# Designing a minibinder against a halobacterial acyl dehydratase

The target is an acyl dehydratase from Halobacteria, and the sequence used here may be a single domain of it.

Target sequence: MSYRTFADVTVGDTIDCGTASVTREEILEFGARYDPLDIHTDPTAATETPFGDVIASGIHTFALTQPPVVEHFYANSDLVAAGHIKELRLPAPVRPGDTLAVSLDVVDKRTSVASDGRGVVTTRRTATVDGERVFEMQNDSVWSVPEE

Its binding site has three parts. A helix presents the hydrophobic I59, F62 and A63. An extended stretch from A82 to P91 offers a strand's backbone, with the nonpolar I85, L88 and L90 set among charged residues. A segment from A32 to L37 adds the charges of R33 and D35 and the ring of Y34.

The 63-residue starting binder: SISLKERLQRLKDEYEELLKEGNKQEADFVYQMMAVLVAEHKMAQGGSDDFSGDIDLSKYLDN

Backbone model:
């Protein structure tokens, strides 16, 4: 695994971040801890919804994508901090037993004029289950850039 | 009912604890989870499956 500098980041690249899977137990535990709505925590109540079962909280779906992105993009890099979320889509639910395929597209890259020695990378993070999009997010990240 | 503020409280508590421990990267991650929750709430209010724009967490973190 090689180190990734700000200079190594290329607009137009797609990074395959691999997969993340989720179990029913994990959905219930995450929901109980962070988002205790019935659709995330109560299998009996969830069977009465159009989904027929519990579904992952939207924040759980985001969290499932993070380890793949850390492993394949953020780790061993000039990353300083995550920036703000610019866009978010949650077009379909994540269900017990789903495997999310996670990828990043590098959509923009710029040097910050407000903070010398910093650059900003904008990525689009996508997760799919059997080809159906369940998560899409555009966010900035802040990277160190060597001073000259 | 469970308000957005109440749903955020658990994440806020964890965020503050991670900051106290000096765990900046994990704190950033939890901060992004909070932003996602707020974005999702706004999408639900608008009957939409997408969100774009700035999320102001300051009124949820002000204690």
């Amino acid at each position: 695994m090689s180190y990734r500098t700000f200079a190594d980041v290329t607009v137009g690249d797609t990074i395959d971040c691999g997969t993340a899977s989720v179990t029913r137990e994990e959905i219930l535990e995450f929901g109980a801890r962070y988002d205790p709505l019935d659709i995330h925590t109560d299998p009996t109540a969830a069977t009465e919804t159009p989904f027929g079962d519990v579904i992952a909280s939207g924040i759980h779906t985001f969290a499932l994508t993070q380890p793949p992105v850390v492993e394949h993009f953020y780790a061993n890099s000039d990353l300083v901090a995550a920036g703000h979320i610019k866009e978010l889509r949650l077009p379909a639910p994540v269900r017990p037993g789903d495997t999310l395929a996670v990828s990043l597209d590098v959509v923009d890259k710029r040097t910050s004029v407000a903070s010398d020695g910093r650059g900003v990378v904008t990525t689009r993070r996508t997760a799919t289950v059997d080809g159906e999009r369940v998560f899409e997010m555009q966010n900035d990240s802040v990277w160190s850039v060597p001073e000259e | 009912s469970i308000s957005l503020k109440e749903r955020l409280q658990r994440l806020k508590d964890e965020y503050e604890e991670l900051l106290k421990e000096g765990n900046k990267q994990e704190a950033d991650f939890v901060y992004q989870m909070m932003a996602v929750l707020v974005a999702e709430h706004k999408m639900a209010q608008g009957g939409s499956d997408d969100f774009s724009g700035d999320i102001d967490l300051s009124k949820y973190l002000d204690n």

The binder's first helix meets the target segment around Y34, its second lies against target I59 and F62, and its short strand pairs with the target's through backbone hydrogen bonds. All structures and binding effects described here are computed, not measured. Each variant is made from, and compared with, the parent sequence, meaning the best design so far. Substitutions are always in the binder.

1. What do A35→Y and D50→K do together? They are predicted to improve binding. In the second helix, alanine only grazes target I85, whereas tyrosine rests against it. On the strand, D50 has a salt bridge to target R89, and lysine gives this up to lie along target E87 and R89, close to the arginine's like charge. Added packing may outweigh that cost, though neither substitution can be credited alone. Both enter the parent sequence.

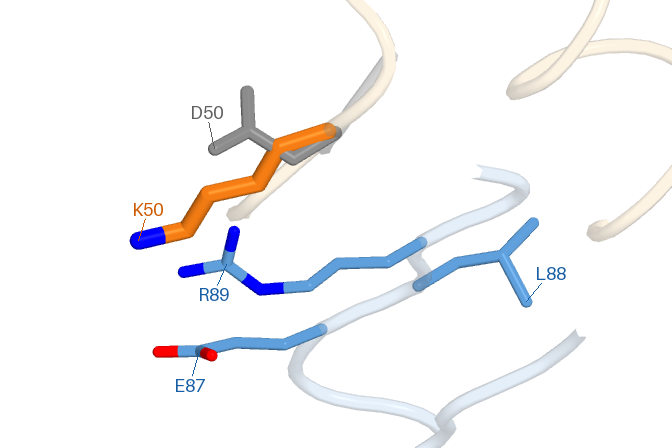
D50→K beside target E87, L88 and R89, with the old side chain in gray, the new in orange and target residues in blue. Each close-up shows one of several predicted models, with close polar atoms joined by dashes; some don't hold up in repeat predictions, and the text doesn't count them.

2. How does the binder fare with V36→F and A39→S? It is far less likely to bind, by the model. In the parent's second helix, V36 nestles among target I59, F62 and L88, and A39 just reaches L88. The variant cannot be placed reliably on the target, so its contacts are unknown. Phenylalanine may be too large for the space valine fills, though the polar serine could also contribute.

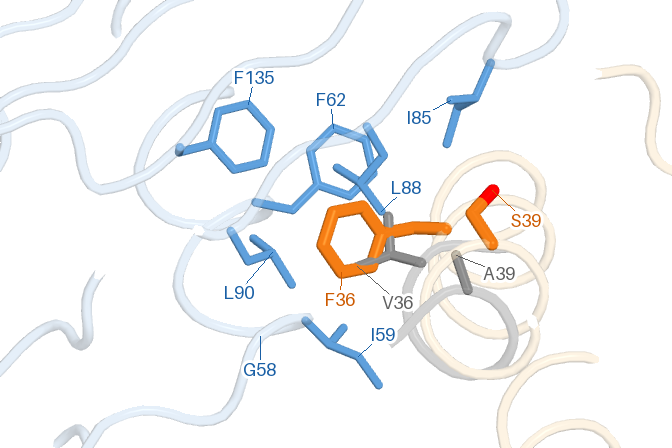
V36→F and A39→S among target I59, F62, I85 and L88.

3. What comes of E40→Q in the second helix? Predicted binding is essentially unchanged. Glutamate sits near the like charge of target D35, while neutral glutamine hydrogen-bonds to it, keeps the bond to the backbone of target G58 and adds one to that of I59. Contact with target L90 is lost, which may offset the better charge match. The parent sequence stays as it is.

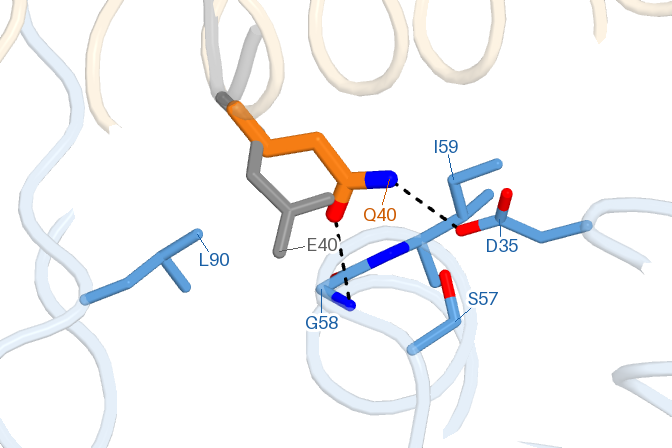
E40→Q with target D35, G58, I59 and L90.

4. What happens with R7→Y in the first helix? The modelled interaction gets much weaker. Arginine forms a salt bridge with target D35 and touches L37, while tyrosine lies against target R33, Y34 and P36 instead. Binder I2 also loses target P36, and binder R10 and E14 lose hydrogen bonds to target R33 and Y34, respectively. The charge pair plausibly helps seat this whole helix, and R7 stays.

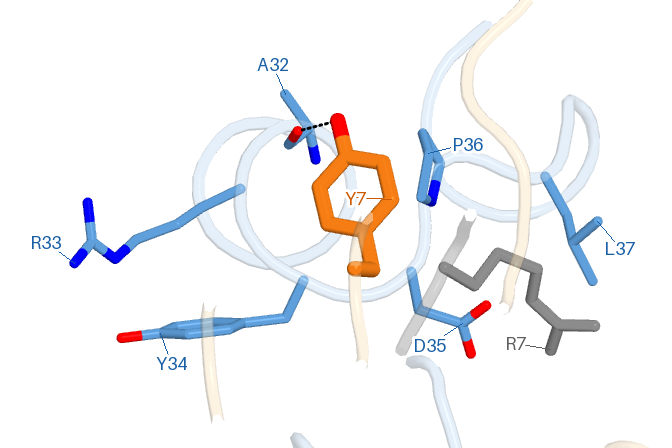
R7→Y alongside the target segment from A32 to L37.

5. Does L11→M make a difference? It is predicted to impair binding. Leucine, in the first helix, leans on target Y34. Methionine keeps that contact and also reaches target I59, but binder R10 loses its hydrogen bond to the backbone of target R33. The longer, more flexible side chain may unsettle its neighbours by more than the extra reach is worth, and leucine is retained.

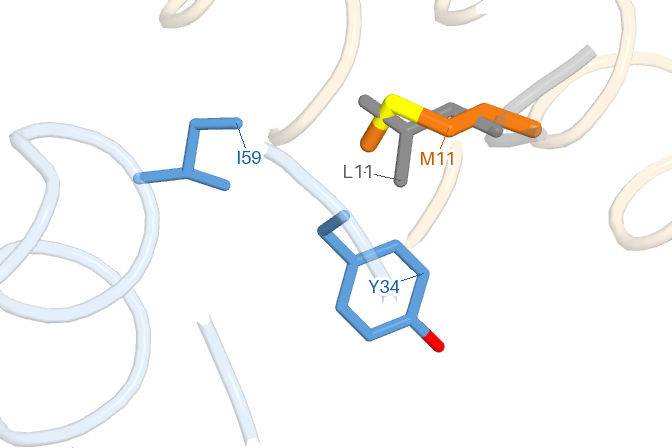
L11→M near target Y34 and I59.

6. What is the effect of L18→A? The variant is superior by the score and becomes the parent sequence. Neither side chain at this first-helix position keeps up any contact with the target. Elsewhere, binder R10 settles against target R33 and Y34, and binder D28 against target A82. A small, helix-friendly alanine may let the helices sit differently, but direct contacts do not explain the gain.

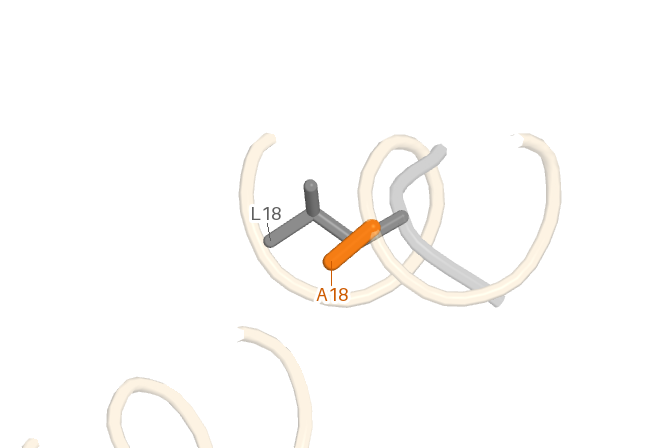
L18→A, with no target residue near enough to be drawn.

7. How does M43→W turn out? Predicted binding is sharply reduced, so methionine stays. From the second helix, M43 touches both target L88 and L90, whereas tryptophan reaches only L90. The backbone hydrogen bond between binder G53 and target K86 also disappears. This suggests that the large, rigid ring fits poorly beside the paired strands and loosens one end of the pairing.

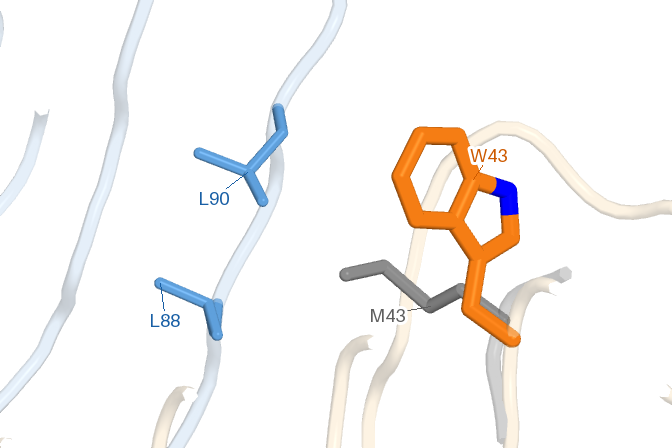
M43→W next to target L88 and L90.

8. What about M43→N together with K50→R? This pair is far inferior by the score and is dropped. Short, polar asparagine only brushes target L88, where methionine covers both L88 and L90. Arginine keeps the salt bridge to target E87 that lysine makes in the current parent, and binder D49 gains one to target R89. Lost hydrophobic contact is the likelier cause, although the two substitutions are not separated.

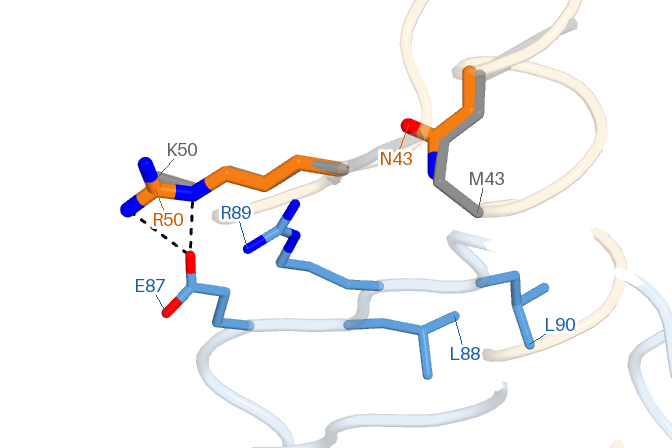
K50→R and M43→N along target E87, L88, R89 and L90.

9. What follows from R7→Q and Q32→E? The modelled interaction gets weaker, and neither is kept. Q7 touches target P36 but lacks arginine's salt bridge to target D35. In the second helix, E32 still lies against target F62 and I85 but loses the hydrogen bond to the backbone of G83, presumably because a carboxylate cannot donate one as an amide can. Either loss could account for the result.

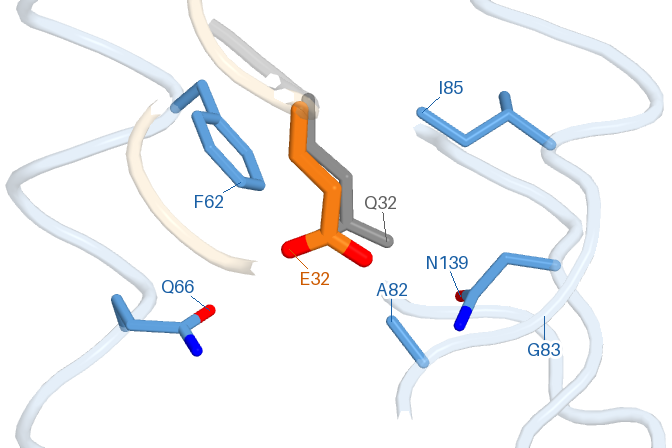
Q32→E among target F62, A82, G83 and I85.

10. Does F51→V on the strand change anything? The variant is about level with its parent by the score and is not adopted. Either residue hydrogen-bonds to target L88 backbone to backbone, which needs no aromatic ring, and valine is well suited to strands. Shifts elsewhere may cancel out: binder R7 and Q32 gain contacts, while binder R10 and V36 lose some.

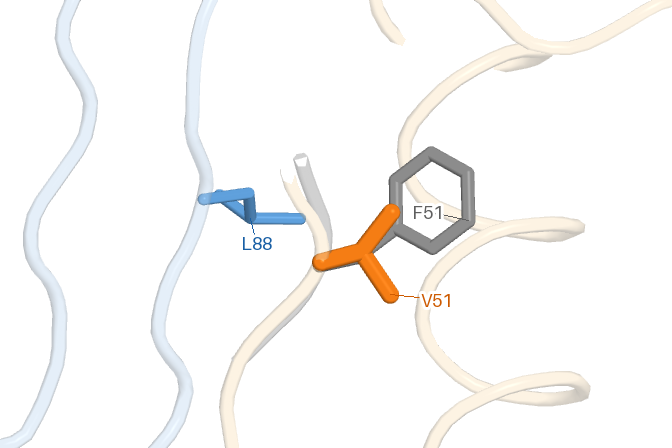
F51→V opposite target L88.

11. What if I2→V, E16→M, E40→Q and F51→V come together? Predicted binding is improved, and all four pass into the parent sequence. V2 touches target P36 as isoleucine does, and position 16, in the first helix, has no lasting target contact before or after. Q40 replaces the like-charge approach to target D35 with a hydrogen bond, and V51 keeps the backbone bond to target L88. Binder R7 gains packing against target D35 and P36, as does binder M33 against target I59. E40→Q and F51→V were each neutral alone, so the gain may come from the other two or from the combination.

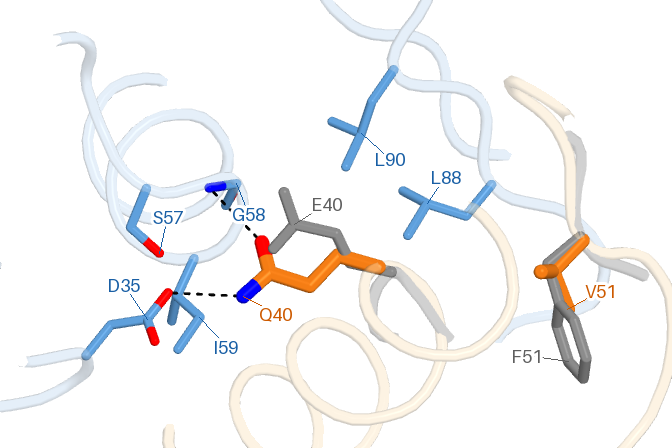
E40→Q and F51→V with target D35, G58, I59, L88 and L90.

12. How does the design respond to V36→A? It is less likely to bind, by the model. Valine contacts target I59, F62 and L88, but alanine reaches only I59, and binder M33 loses its own contact with that residue. Binder Y35 now touches target L88, apparently without making up the difference. Alanine probably leaves this hydrophobic hollow underfilled, and valine stays.

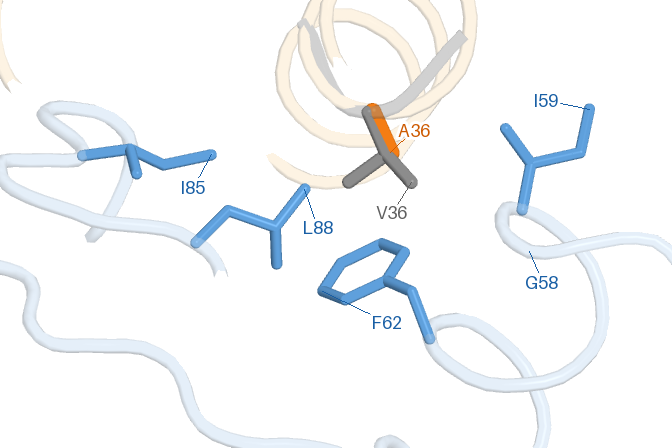
V36→A facing target I59, F62, I85 and L88.

13. Where do F29→Y, Q40→L, M43→Q and V51→Y lead? They are predicted to impair binding severely, and none is carried forward. Y29 preserves the second helix's contacts with target F62, A63 and Q66, and Y51 the backbone bond to target L88. Leucine, however, cannot make Q40's hydrogen bonds to target D35 and G58, and Q43 only skims target L90, where methionine spans L88 to L90. Positions 40 and 43 are the natural suspects, though neither is isolated here.

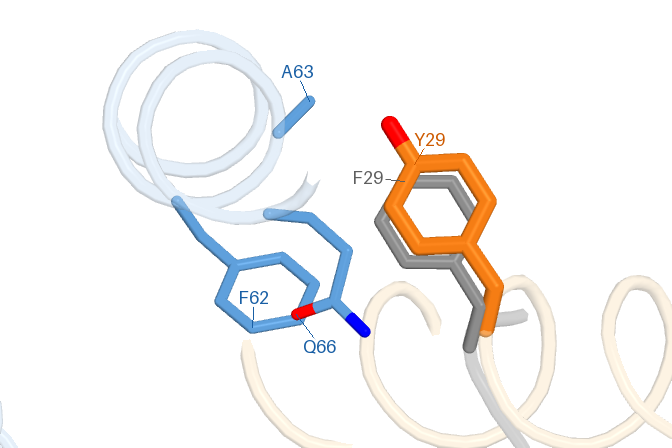
F29→Y against target F62, A63 and Q66.

14. What do A39→E and S52→D bring? The modelled interaction becomes far weaker, and the parent stands. E39 makes more contact with target L88 than alanine does, but puts a charge against a nonpolar side chain. D52 loses serine's hydrogen bond to target E87 and may be repelled by that acid. The backbone bond from binder D49 to target L90 goes too, along with binder D28's hold on target A82. Either new charge could be responsible.

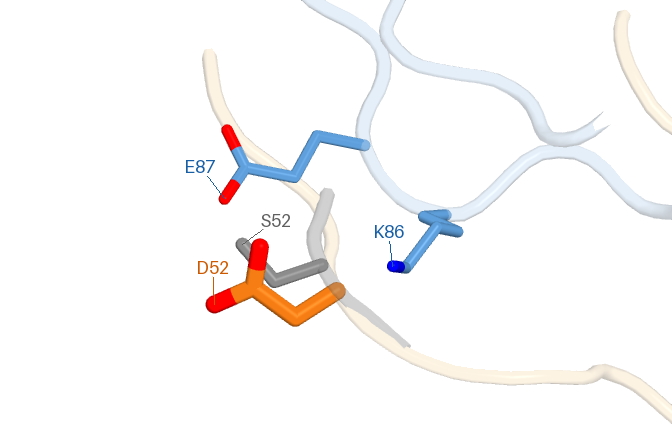
S52→D near target K86 and E87.

15. Does D49→E matter? By the model, the variant is about as likely to bind as its parent, which keeps aspartate. In the loop before the strand, both acids touch target P91 and form a main-chain hydrogen bond with target L90. With charge and contacts preserved, the extra methylene appears to count for little.

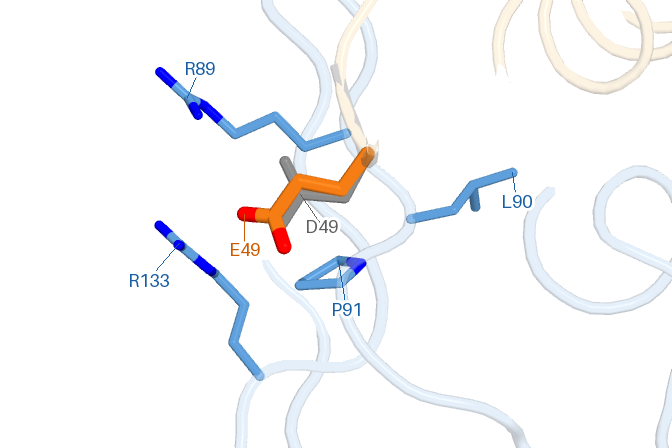
D49→E beside target R89, L90, P91 and R133.

16. What results from Y31→N and Y35→N in the second helix? Predicted binding is greatly reduced, so both tyrosines remain. Y31 has only a glancing contact with target G83, and N31 has no stable one. Y35 rests on target I85, which N35 scarcely reaches, and binder D28 also loses its packing against target A82. Uncovering I85 is an explanation consistent with the first variant, although position 35 is not changed alone in either.

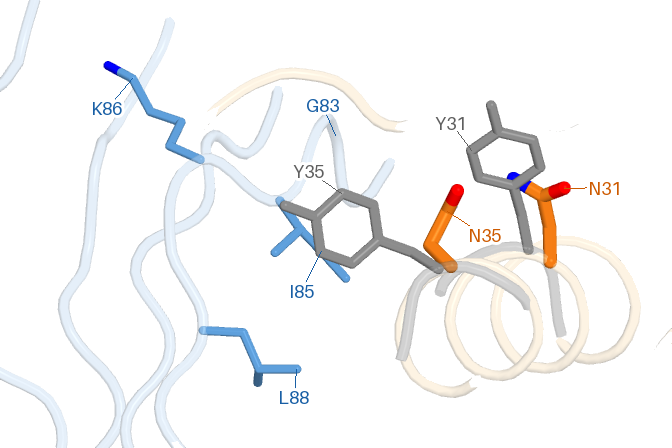
Y35→N and Y31→N near target G83, I85, K86 and L88.

17. How do L11→E and V51→I perform? The variant is much inferior by the score and is discarded. I51 keeps the backbone bond to target L88. E11 still touches target Y34, but brings a charge where leucine offers a nonpolar surface, and binder R7 loses packing against target D35 and P36. Since position 51 accepts both phenylalanine and valine, glutamate is the more probable cause.

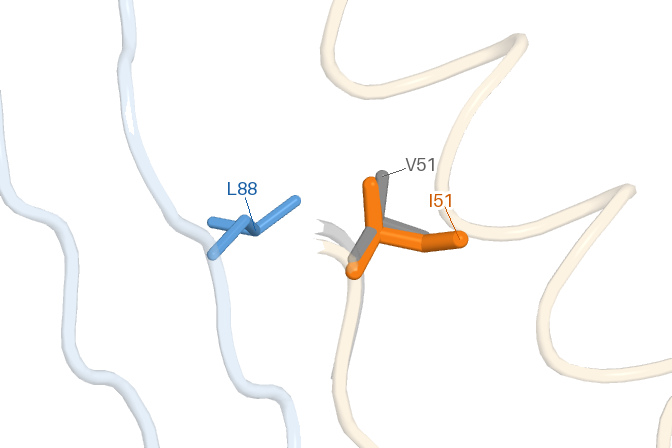
V51→I opposite target L88.

The best design overall is variant 11, whose predicted binding is far better than that of the starting binder and whose interface is modelled with confidence. It carries I2→V, E16→M, L18→A, A35→Y, E40→Q, D50→K and F51→V.

Final sequence: SVSLKERLQRLKDEYMEALKEGNKQEADFVYQMMYVLVAQHKMAQGGSDKVSGDIDLSKYLDN

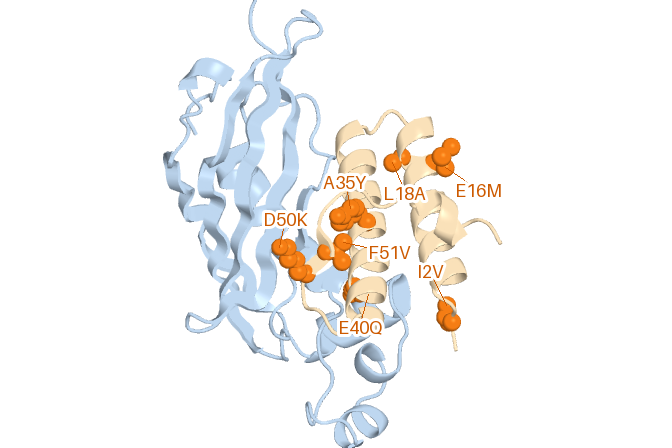
The whole final complex, with the target in pale blue, the binder in pale orange and side chains that differ from the start as orange spheres.

Against this target, the predictions favor a second helix with closely fitted hydrophobic side chains. Binder F29, M33, V36 and L37 cover the patch around target I59 and F62, while binder Y35 and M43 meet target I85, L88 and L90. Position 36 does best with valine's intermediate size, position 43 with flexible, nonpolar methionine, and position 35 apparently with a large ring. Amides at binder positions 32 and 40 supply hydrogen bonds to the target backbone, although glutamine at 40 brings no predicted gain alone.

In the first helix, the predictions favor arginine at position 7 to pair with target D35 and leucine at 11 against target Y34, with binder E14 engaging target R33 and Y34. Alanine is preferred to leucine at 18, away from the contact surface. Binder residues 49 to 53 hold target K86, L88 and L90 through the backbone, which leaves some side-chain freedom at 49 and 51, while binder K50 and S52 complement target E87.

The changes to avoid, by the model, are removing the positive charge at binder position 7, shrinking 36 and putting a bulky ring at 43. Combined substitutions also warn, less conclusively, against a ring at 36, polar amides at 35 or 43, leucine at 40, and acids at 11, 32, 39 or 52.